Designing a minibinder against a DUF1540 domain-containing protein

The starting design is a 91-residue minibinder with no well-defined way of sitting on its target, a DUF1540 domain-containing protein from Bacillota.

Target sequence: MSIKCGAHNCVHNDNNGNCYAGVVNVRGTHALTTDETLCKSFADQDLKADAEFATEFNAAPKKAGVNNIKCSACHCKHNDHQKCYAEDVQINHVTASCETFEQH

Starting binder sequence: LIELLEQALANQKPAIEAVAAEHGHYQLKQLRMFQMIAERMMRRLRREAATGRFAPGNSPASVADQLRRADVFLVEVERLMRHVERELAAQ

Predicted complex (target, then binder):
């Protein structure tokens, strides 16, 4: 059960699509479509101030899996009590939205 | 900024020196970002020294100190990058 993230500009992306954010927060309480979801753990390396980046570097990196997703998209069929039970999760490279979202 | 970079690197150094090949590519990305941030900070500090127009809280002495510390920081980052590269190549 793996995460594949296309957002290579995210500081947590190892440039191979793996995420090292620890906990991946996906927002979308009212989402009825993929594009209404958003990875809130996304941190654009080009937009954050240098001091913020210095504080965000993880001293004990851990590759995040689907079991590390905390997701508020309660209308997604894969969501149960804010956890994701999809086999695999794909995050969009442009929007940081969850491409795996499926409305009930 | 230099204080934050020093603290962040010190926090990561034990994990980087411990072998974790699965994390090696991510550790290199983090180290390259440290390098980029420090180099950008150094360019700004050199400009302050050259123009005499200092950001709030900076002085000629503090800029010189920060530049010296940034040089030391970059040497350590480069050493750690080589360490991680060697660990990845051993895979």
């Amino acid at each position: 059960m793996s995460i594949k993230c296309g957002a290579h500009n995210c500081v947590h992306n190892d440039n191979n699509g793996n995420c090292y954010a620890g906990v991946v927060n996906v927002r979308g309480t009212h989402a009825l479509t993929t594009d209404e979801t958003l990875c809130k753990s996304f941190a654009d390396q080009d937009l954050k101030a240098d001091a913020e980046f210095a504080t965000e570097f993880n001293a004990a990196p851990k590759k995040a899996g689907v079991n590390n997703i905390k997701c508020s998209a309660c209308h997604c069929k894969h969501n149960d009590h804010q956890k994701c039970y999809a086999e695999d999760v794909q995050i969009n490279h442009v929007t940081a939205s969850c491409e795996t979202f499926e409305q009930h | 900024l230099i204080e934050l970079l020093e603290q962040a690197l010190a926090n990561q150094k034990p994990a980087i020196e411990a072998v974790a090949a699965e994390h090696g590519h991510y550790q290199l990305k983090q180290l390259r970002m440290f390098q980029m941030i420090a180099e950008r900070m150094m360019r700004r500090l050199r400009r302050e020294a050259a123009t005499g127009r200092f950001a709030p809280g900076n002085s000629p002495a503090s800029v010189a100190d920060q530049l010296r510390r940034a040089d030391v920081f970059l040497v350590e980052v480069e050493r750690l990058m080589r360490h991680v590269e060697r660990e990845l190549a051993a895979q």

Every structure and every effect on binding described here is predicted by computation, not measured. Each candidate is made from the baseline, meaning the best design so far, and is compared with it.

1. What happens when binder Lys29, in the first helix, changes to Phe? Result: the substitution is predicted to be deleterious. An aromatic ring replaces a flexible, positively charged side chain. Neither version can be placed reliably on the target, so contacts cannot explain the difference. Lys29 stays.

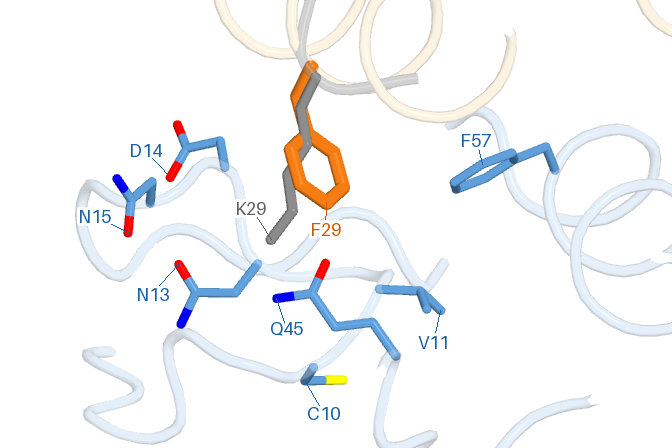
Lys29 to Phe near target Cys10, Asn13 and Asn15, with the old side chain gray, the new one orange and target residues blue. Here and below, any dashes link polar atoms that lie close in one sampled model; the text goes by what most predictions agree on, which may be fewer bonds.

2. How does the binder respond to Tyr26 to Lys, one helical turn earlier? Result: predicted affinity is lower. This candidate gives up a broad ring for a positive charge. Its position on the target is as uncertain as that of the starting design, which remains the baseline.

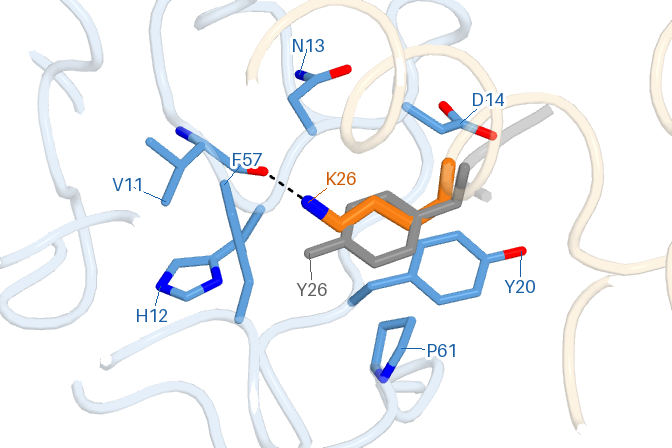
Tyr26 to Lys, with target Asp14, Tyr20 and Pro61.

3. Does shortening binder Gln12 to Asn make a difference? Result: it is predicted to improve binding. The design now takes a defined pose, in which Asn12, on the first helix, hydrogen-bonds to the backbone of target Phe57. The shorter amide may suit that spacing, although there is no reliable earlier pose for comparison. Asn12 joins the baseline.

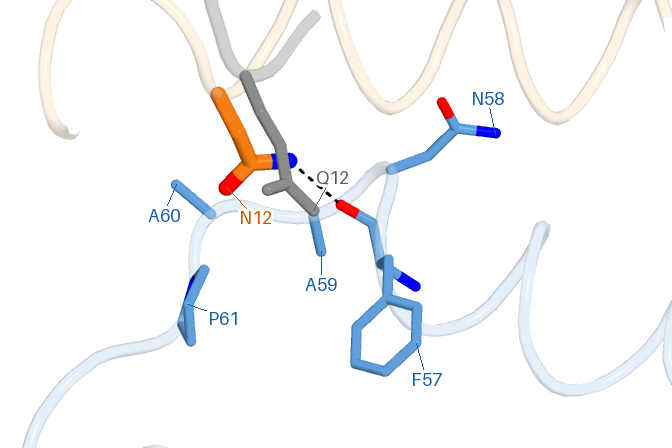
Gln12 to Asn, beside the target stretch from Phe57 to Pro61.

4. What follows from changing binder Tyr26 to Glu? Result: the substitution is predicted to be strongly deleterious. In the baseline, Tyr26 hydrogen-bonds to the backbone of target Val11 and lies against target His12, Asn13, Asp14, Tyr20 and Pro61. With Glu, the defined pose disappears. Since both charges fare poorly here, loss of the ring is the likely common cause. Tyr26 is retained.

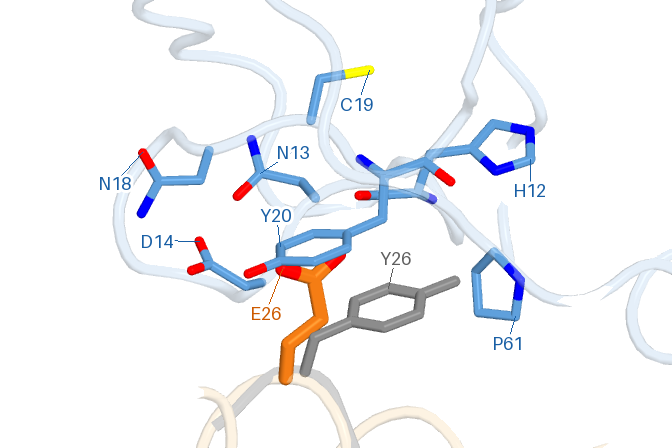
Tyr26 to Glu, laid onto the baseline's pose near target Asp14, Tyr20 and Pro61.

5. What does binder Met33 to Leu do? Result: it is predicted to be neutral. Met33 touches target Val11, Phe53 and Phe57, while Leu keeps Val11 and Phe57 and exchanges Phe53 for target Gln45. One medium-sized hydrophobic side chain seems to serve about as well as the other, and the baseline keeps Met33.

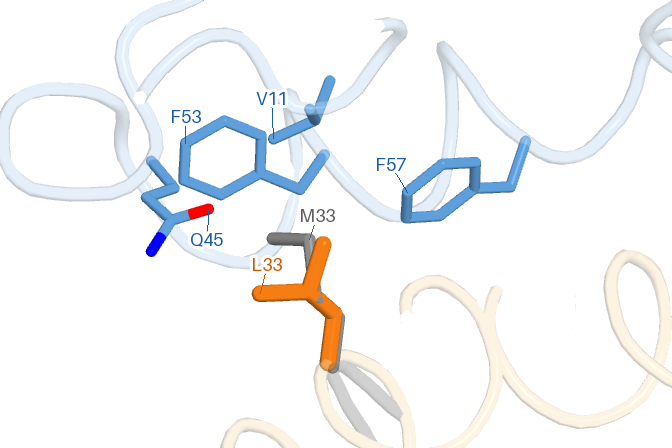
Met33 to Leu, among target Val11, Gln45, Phe53 and Phe57.

6. Farther along the helix, does binder Arg44 to His matter? Result: predicted affinity is about the same. Arg44 only grazes target Asp50, and His makes no lasting contact. Binder Leu4 also loses its contact with target Ala54, at no evident cost. Position 44 appears peripheral, and the substitution is not kept.

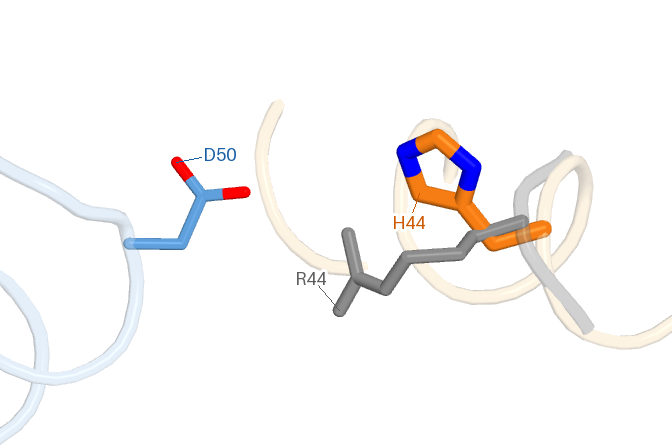
Arg44 to His, with target Asp50.

7. How does a candidate with binder Gln30 to Glu fare? Result: the change is predicted to impair binding. Gln30 rests against target Phe57, whereas the Glu version has no dependable placement. The side chains are nearly the same shape, which suggests that a negative charge is unwelcome beside this aromatic ring. The baseline stands.

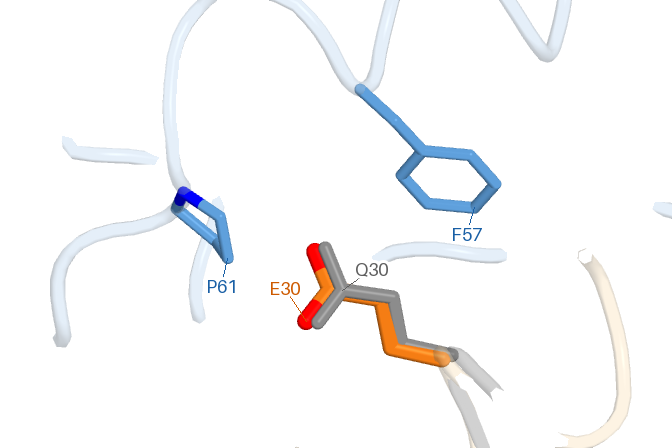
Gln30 to Glu, near target Phe57 and Pro61.

8. What if binder Lys29 to His and Arg40 to Phe come together? Result: the pair is predicted to be deleterious. Lys29 hydrogen-bonds to the backbone of target His8, Cys10 and Asn13, as well as to target Asn15, and Arg40 forms a salt bridge with target Asp50. The candidate has no settled pose. Losing either positive side chain could be responsible, and neither substitution is carried forward.

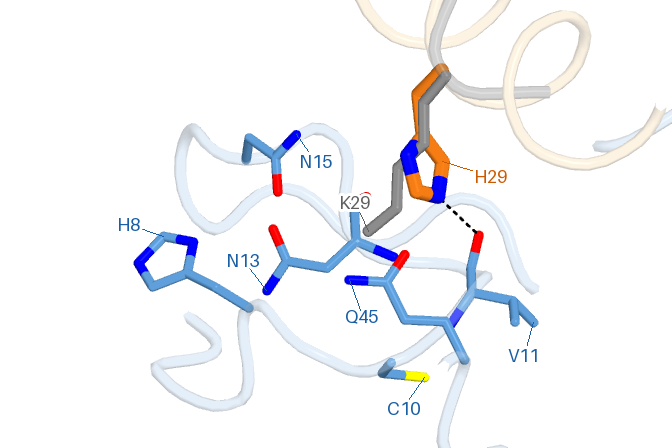
Lys29 to His, with target His8, Cys10, Asn13 and Asn15.

9. What is the effect of binder Asn11 to Ser? Result: predicted binding is essentially unchanged. Asn11 hydrogen-bonds with target Asn58, including its backbone, while the shorter Ser has no steady partner. Other contacts shift: binder His23 loses its hydrogen bond to target Tyr20, and binder Asn12 gains one to the backbone of target Ala59. Gains may offset losses. Asn11 stays.

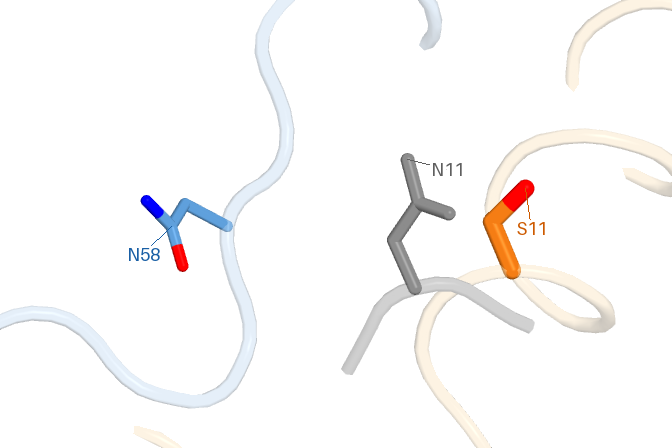
Asn11 to Ser, beside target Asn58.

10. What comes of binder Arg40 to Gln on its own? Result: predicted affinity falls. Gln is polar but uncharged, so it cannot reproduce the salt bridge to target Asp50, and the binder's placement becomes uncertain. The charge pair probably helps to hold this end of the interface. The baseline keeps Arg40.

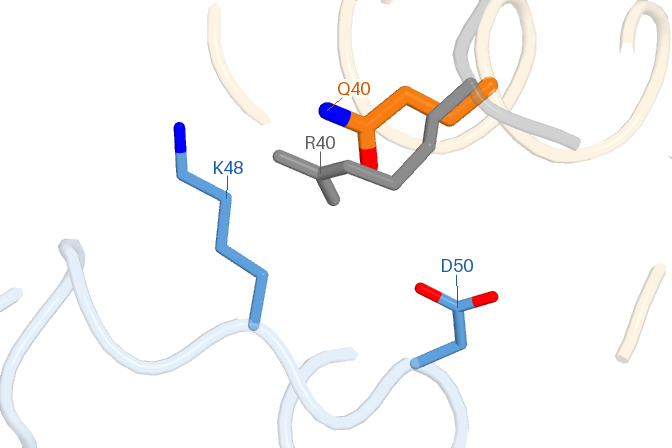
Arg40 to Gln, near target Lys48 and Asp50.

11. What happens when binder Gln30 is trimmed to Ala? Result: predicted affinity is much higher. Ala still touches target Phe57. Binder Asn12 now also lies against that residue and hydrogen-bonds to the backbone of target Ala59, while binder Ala8 shifts from target Phe57 and Asn58 to Ala54. A methyl group plausibly gives the target's ring more room and a nonpolar surface to rest on. Ala30 is carried forward.

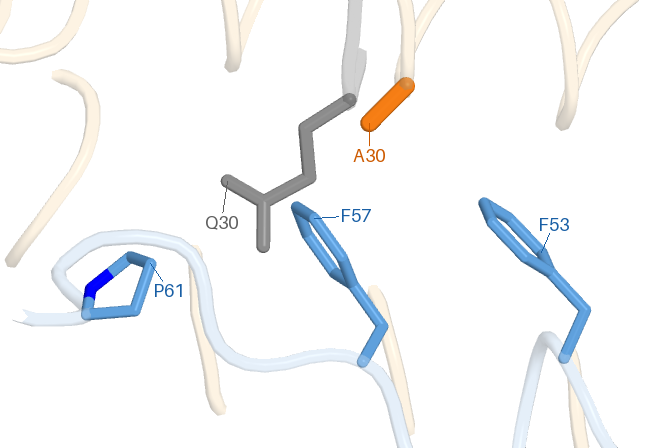
Gln30 to Ala, with target Phe53, Phe57 and Pro61.

12. How does binder Ile37 to Gln compare with this baseline? Result: it is predicted to impair binding. Ile37 contacts target Asp50 and Phe53. Gln adds a hydrogen bond to Asp50 but lets go of Phe53, and binder Leu1 parts from target Ala51. The new bond, even with another from binder Lys29 to target Gln45, apparently does not repay the lost nonpolar contact. Ile37 remains.

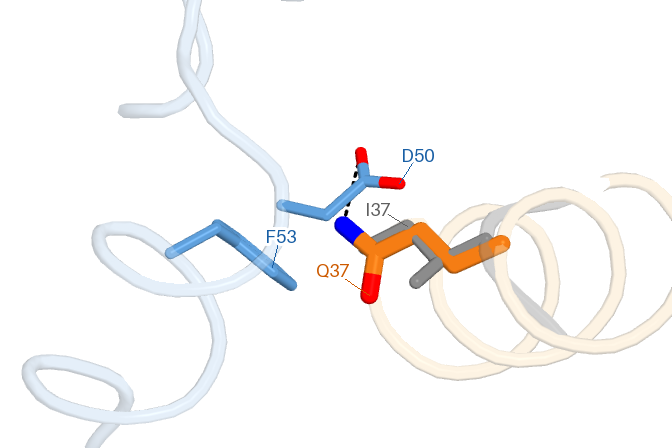
Ile37 to Gln, next to target Asp50 and Phe53.

13. Near the start of the binder, does Ile2 to Val change anything? Result: the substitution is predicted to be neutral. Neither side chain holds a contact with the target, so removing one carbon would be expected to matter little. The baseline is unchanged.

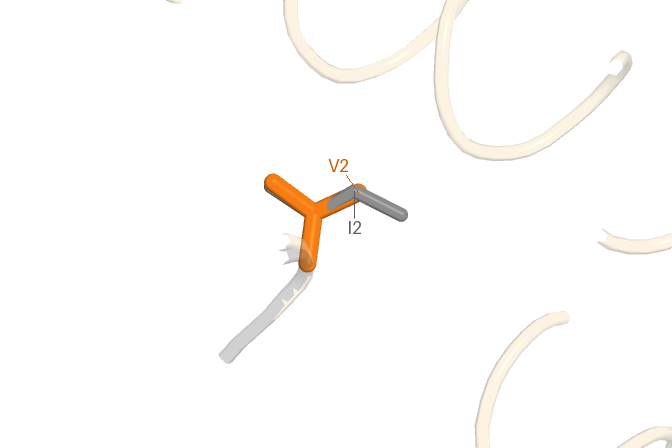
Ile2 to Val, with no target residue close enough to be drawn.

14. What does enlarging binder Phe34 to Trp do? Result: it is predicted to impair binding severely. Phe34 nestles against target Phe53, Ala54 and Phe57, a hydrophobic patch on a helix. With Trp, no clear pose remains. The larger ring system probably does not fit a space that Phe already fills, and Phe34 is kept.

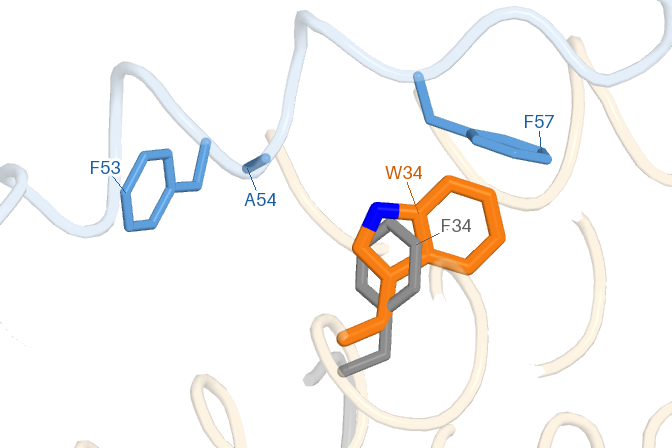
Phe34 to Trp, facing target Phe53, Ala54 and Phe57.

15. What about changing binder Leu5 to Ile, its isomer? Result: the substitution is predicted to be beneficial. Both residues merely brush target Ala54, so local contacts do not explain the gain. Elsewhere, binder Ala8 and Asn11 gain contacts with target Asn58, binder Glu22 forms a salt bridge with target Lys63, and contacts with target Ala59 are lost. A small repositioning of the helix may be the cause. Ile5 enters the baseline.

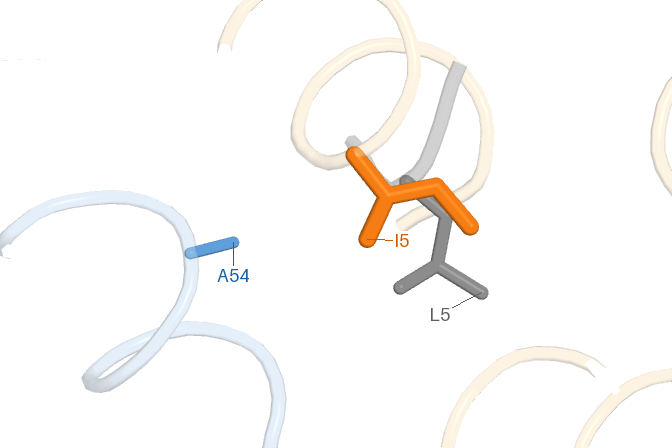
Leu5 to Ile, near target Ala54.

16. How does the design respond to binder Ala30 to Arg? Result: predicted affinity is much lower. Arg hydrogen-bonds to the backbone of target Phe57 and Ala59 and reaches target Pro61. However, binder Asn12 no longer lies against Phe57, and binder Ala8 leaves target Asn58. With Gln and Glu also less favorable than Ala, this position seems to need a small, uncharged residue more than extra bonds. Ala30 stays.

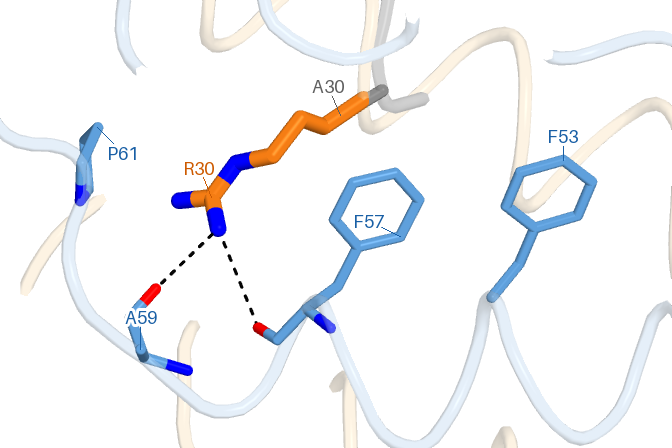
Ala30 to Arg, among target Phe53, Phe57, Ala59 and Pro61.

17. What do binder Val19 to Phe and Met33 to Arg do together? Result: the pair is predicted to improve binding. Position 19 has no persistent target contact before or after. Arg33 preserves the contact with target Phe53 and adds a salt bridge to target Asp50 and hydrogen bonds to the backbone of target Gln45 and Lys48. The bridge from binder Glu22 to target Lys63 goes, as does binder Ile37's contact with Phe53. Arg33 offers a plausible explanation, but neither substitution is tested alone, so the credit stays with the pair. Both are kept.

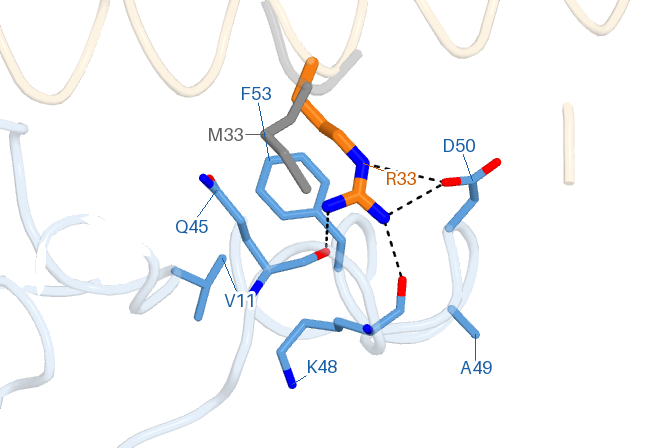
Met33 to Arg, with target Gln45, Lys48, Asp50 and Phe53.

18. With Arg33 now in the binder, what does Arg40 to Gln do? Result: it is predicted to be strongly deleterious. The salt bridge from position 40 to target Asp50 vanishes, and Gln finds no stable partner. Distant contacts move too, with the binder giving up contacts at target Asn58 and Tyr20 and gaining some at Ala59. Arg33 apparently cannot stand in for Arg40, which is retained.

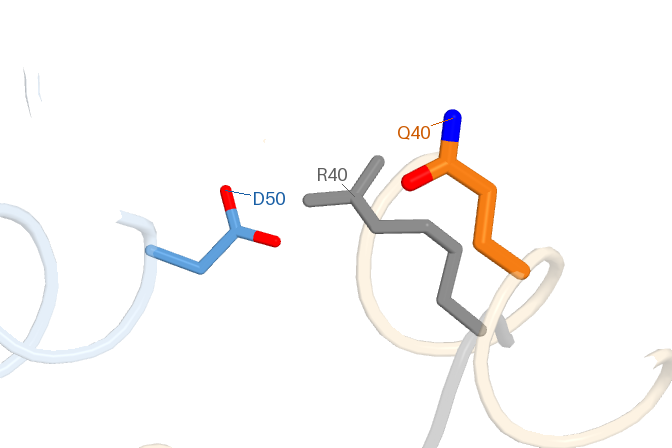
Arg40 to Gln, beside target Asp50.

19. What happens on returning binder Asn12 to Gln? Result: the reversal is predicted to be neutral. Asn12 touches target Phe57 and hydrogen-bonds to its backbone. Gln bonds to the backbone of target Asn58 instead and touches target Phe57, Asn58 and Ala60. The earlier advantage of Asn thus seems to depend on the rest of the design. The baseline keeps Asn12.

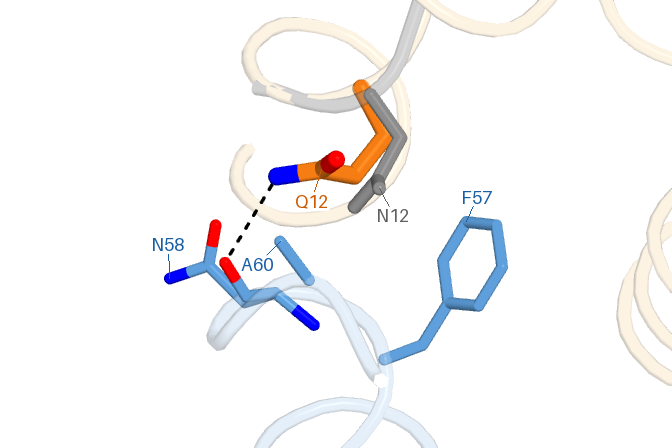
Asn12 to Gln, near target Phe57, Asn58 and Ala60.

The best design is candidate 17, which carries Leu5 to Ile, Gln12 to Asn, Val19 to Phe, Gln30 to Ala and Met33 to Arg. Its predicted binding is far better than that of the starting design, and its interface is modelled with confidence.

Final binder sequence: LIELIEQALANNKPAIEAFAAEHGHYQLKALRRFQMIAERMMRRLRREAATGRFAPGNSPASVADQLRRADVFLVEVERLMRHVERELAAQ

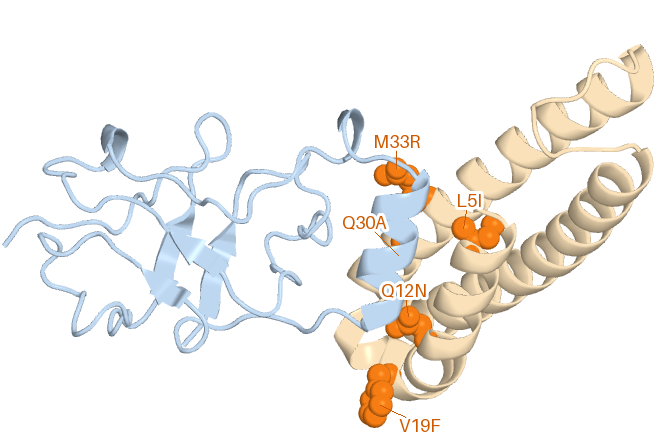
The whole final complex, with the target pale blue, the binder pale orange and the side chains that differ from the start as orange spheres.

The predictions favor a binder that uses its first helix to surround target Phe53, Ala54 and Phe57 with closely fitting nonpolar residues. Binder position 34 favors Phe over Trp, position 30 favors small Ala over longer polar or charged side chains, and nearby position 37 favors Ile over Gln. Binder Ala8, Asn11 and Asn12 line the target stretch from Ala54 to Asn58, although Ser is tolerated at 11 and, in the improved design, Gln at 12. Ile is preferred to Leu at position 5 for no clear local reason.

Around this center, the predictions favor positive charge facing target Asp50, supplied by binder Arg40 and by Arg33, whose benefit is seen only together with Phe19. On the other side, they favor aromatic Tyr26 against target Asp14, Tyr20 and Pro61, and Lys29 donating hydrogen bonds to the target loop around Cys10 and Asn13. The changes to avoid are replacing the ring at 26 with a charge, putting a ring at 29, adding bulk at 30 or 34, making 37 polar, and removing the charge at 40. Added hydrogen bonds do not by themselves raise predicted affinity, particularly where they displace nonpolar contacts.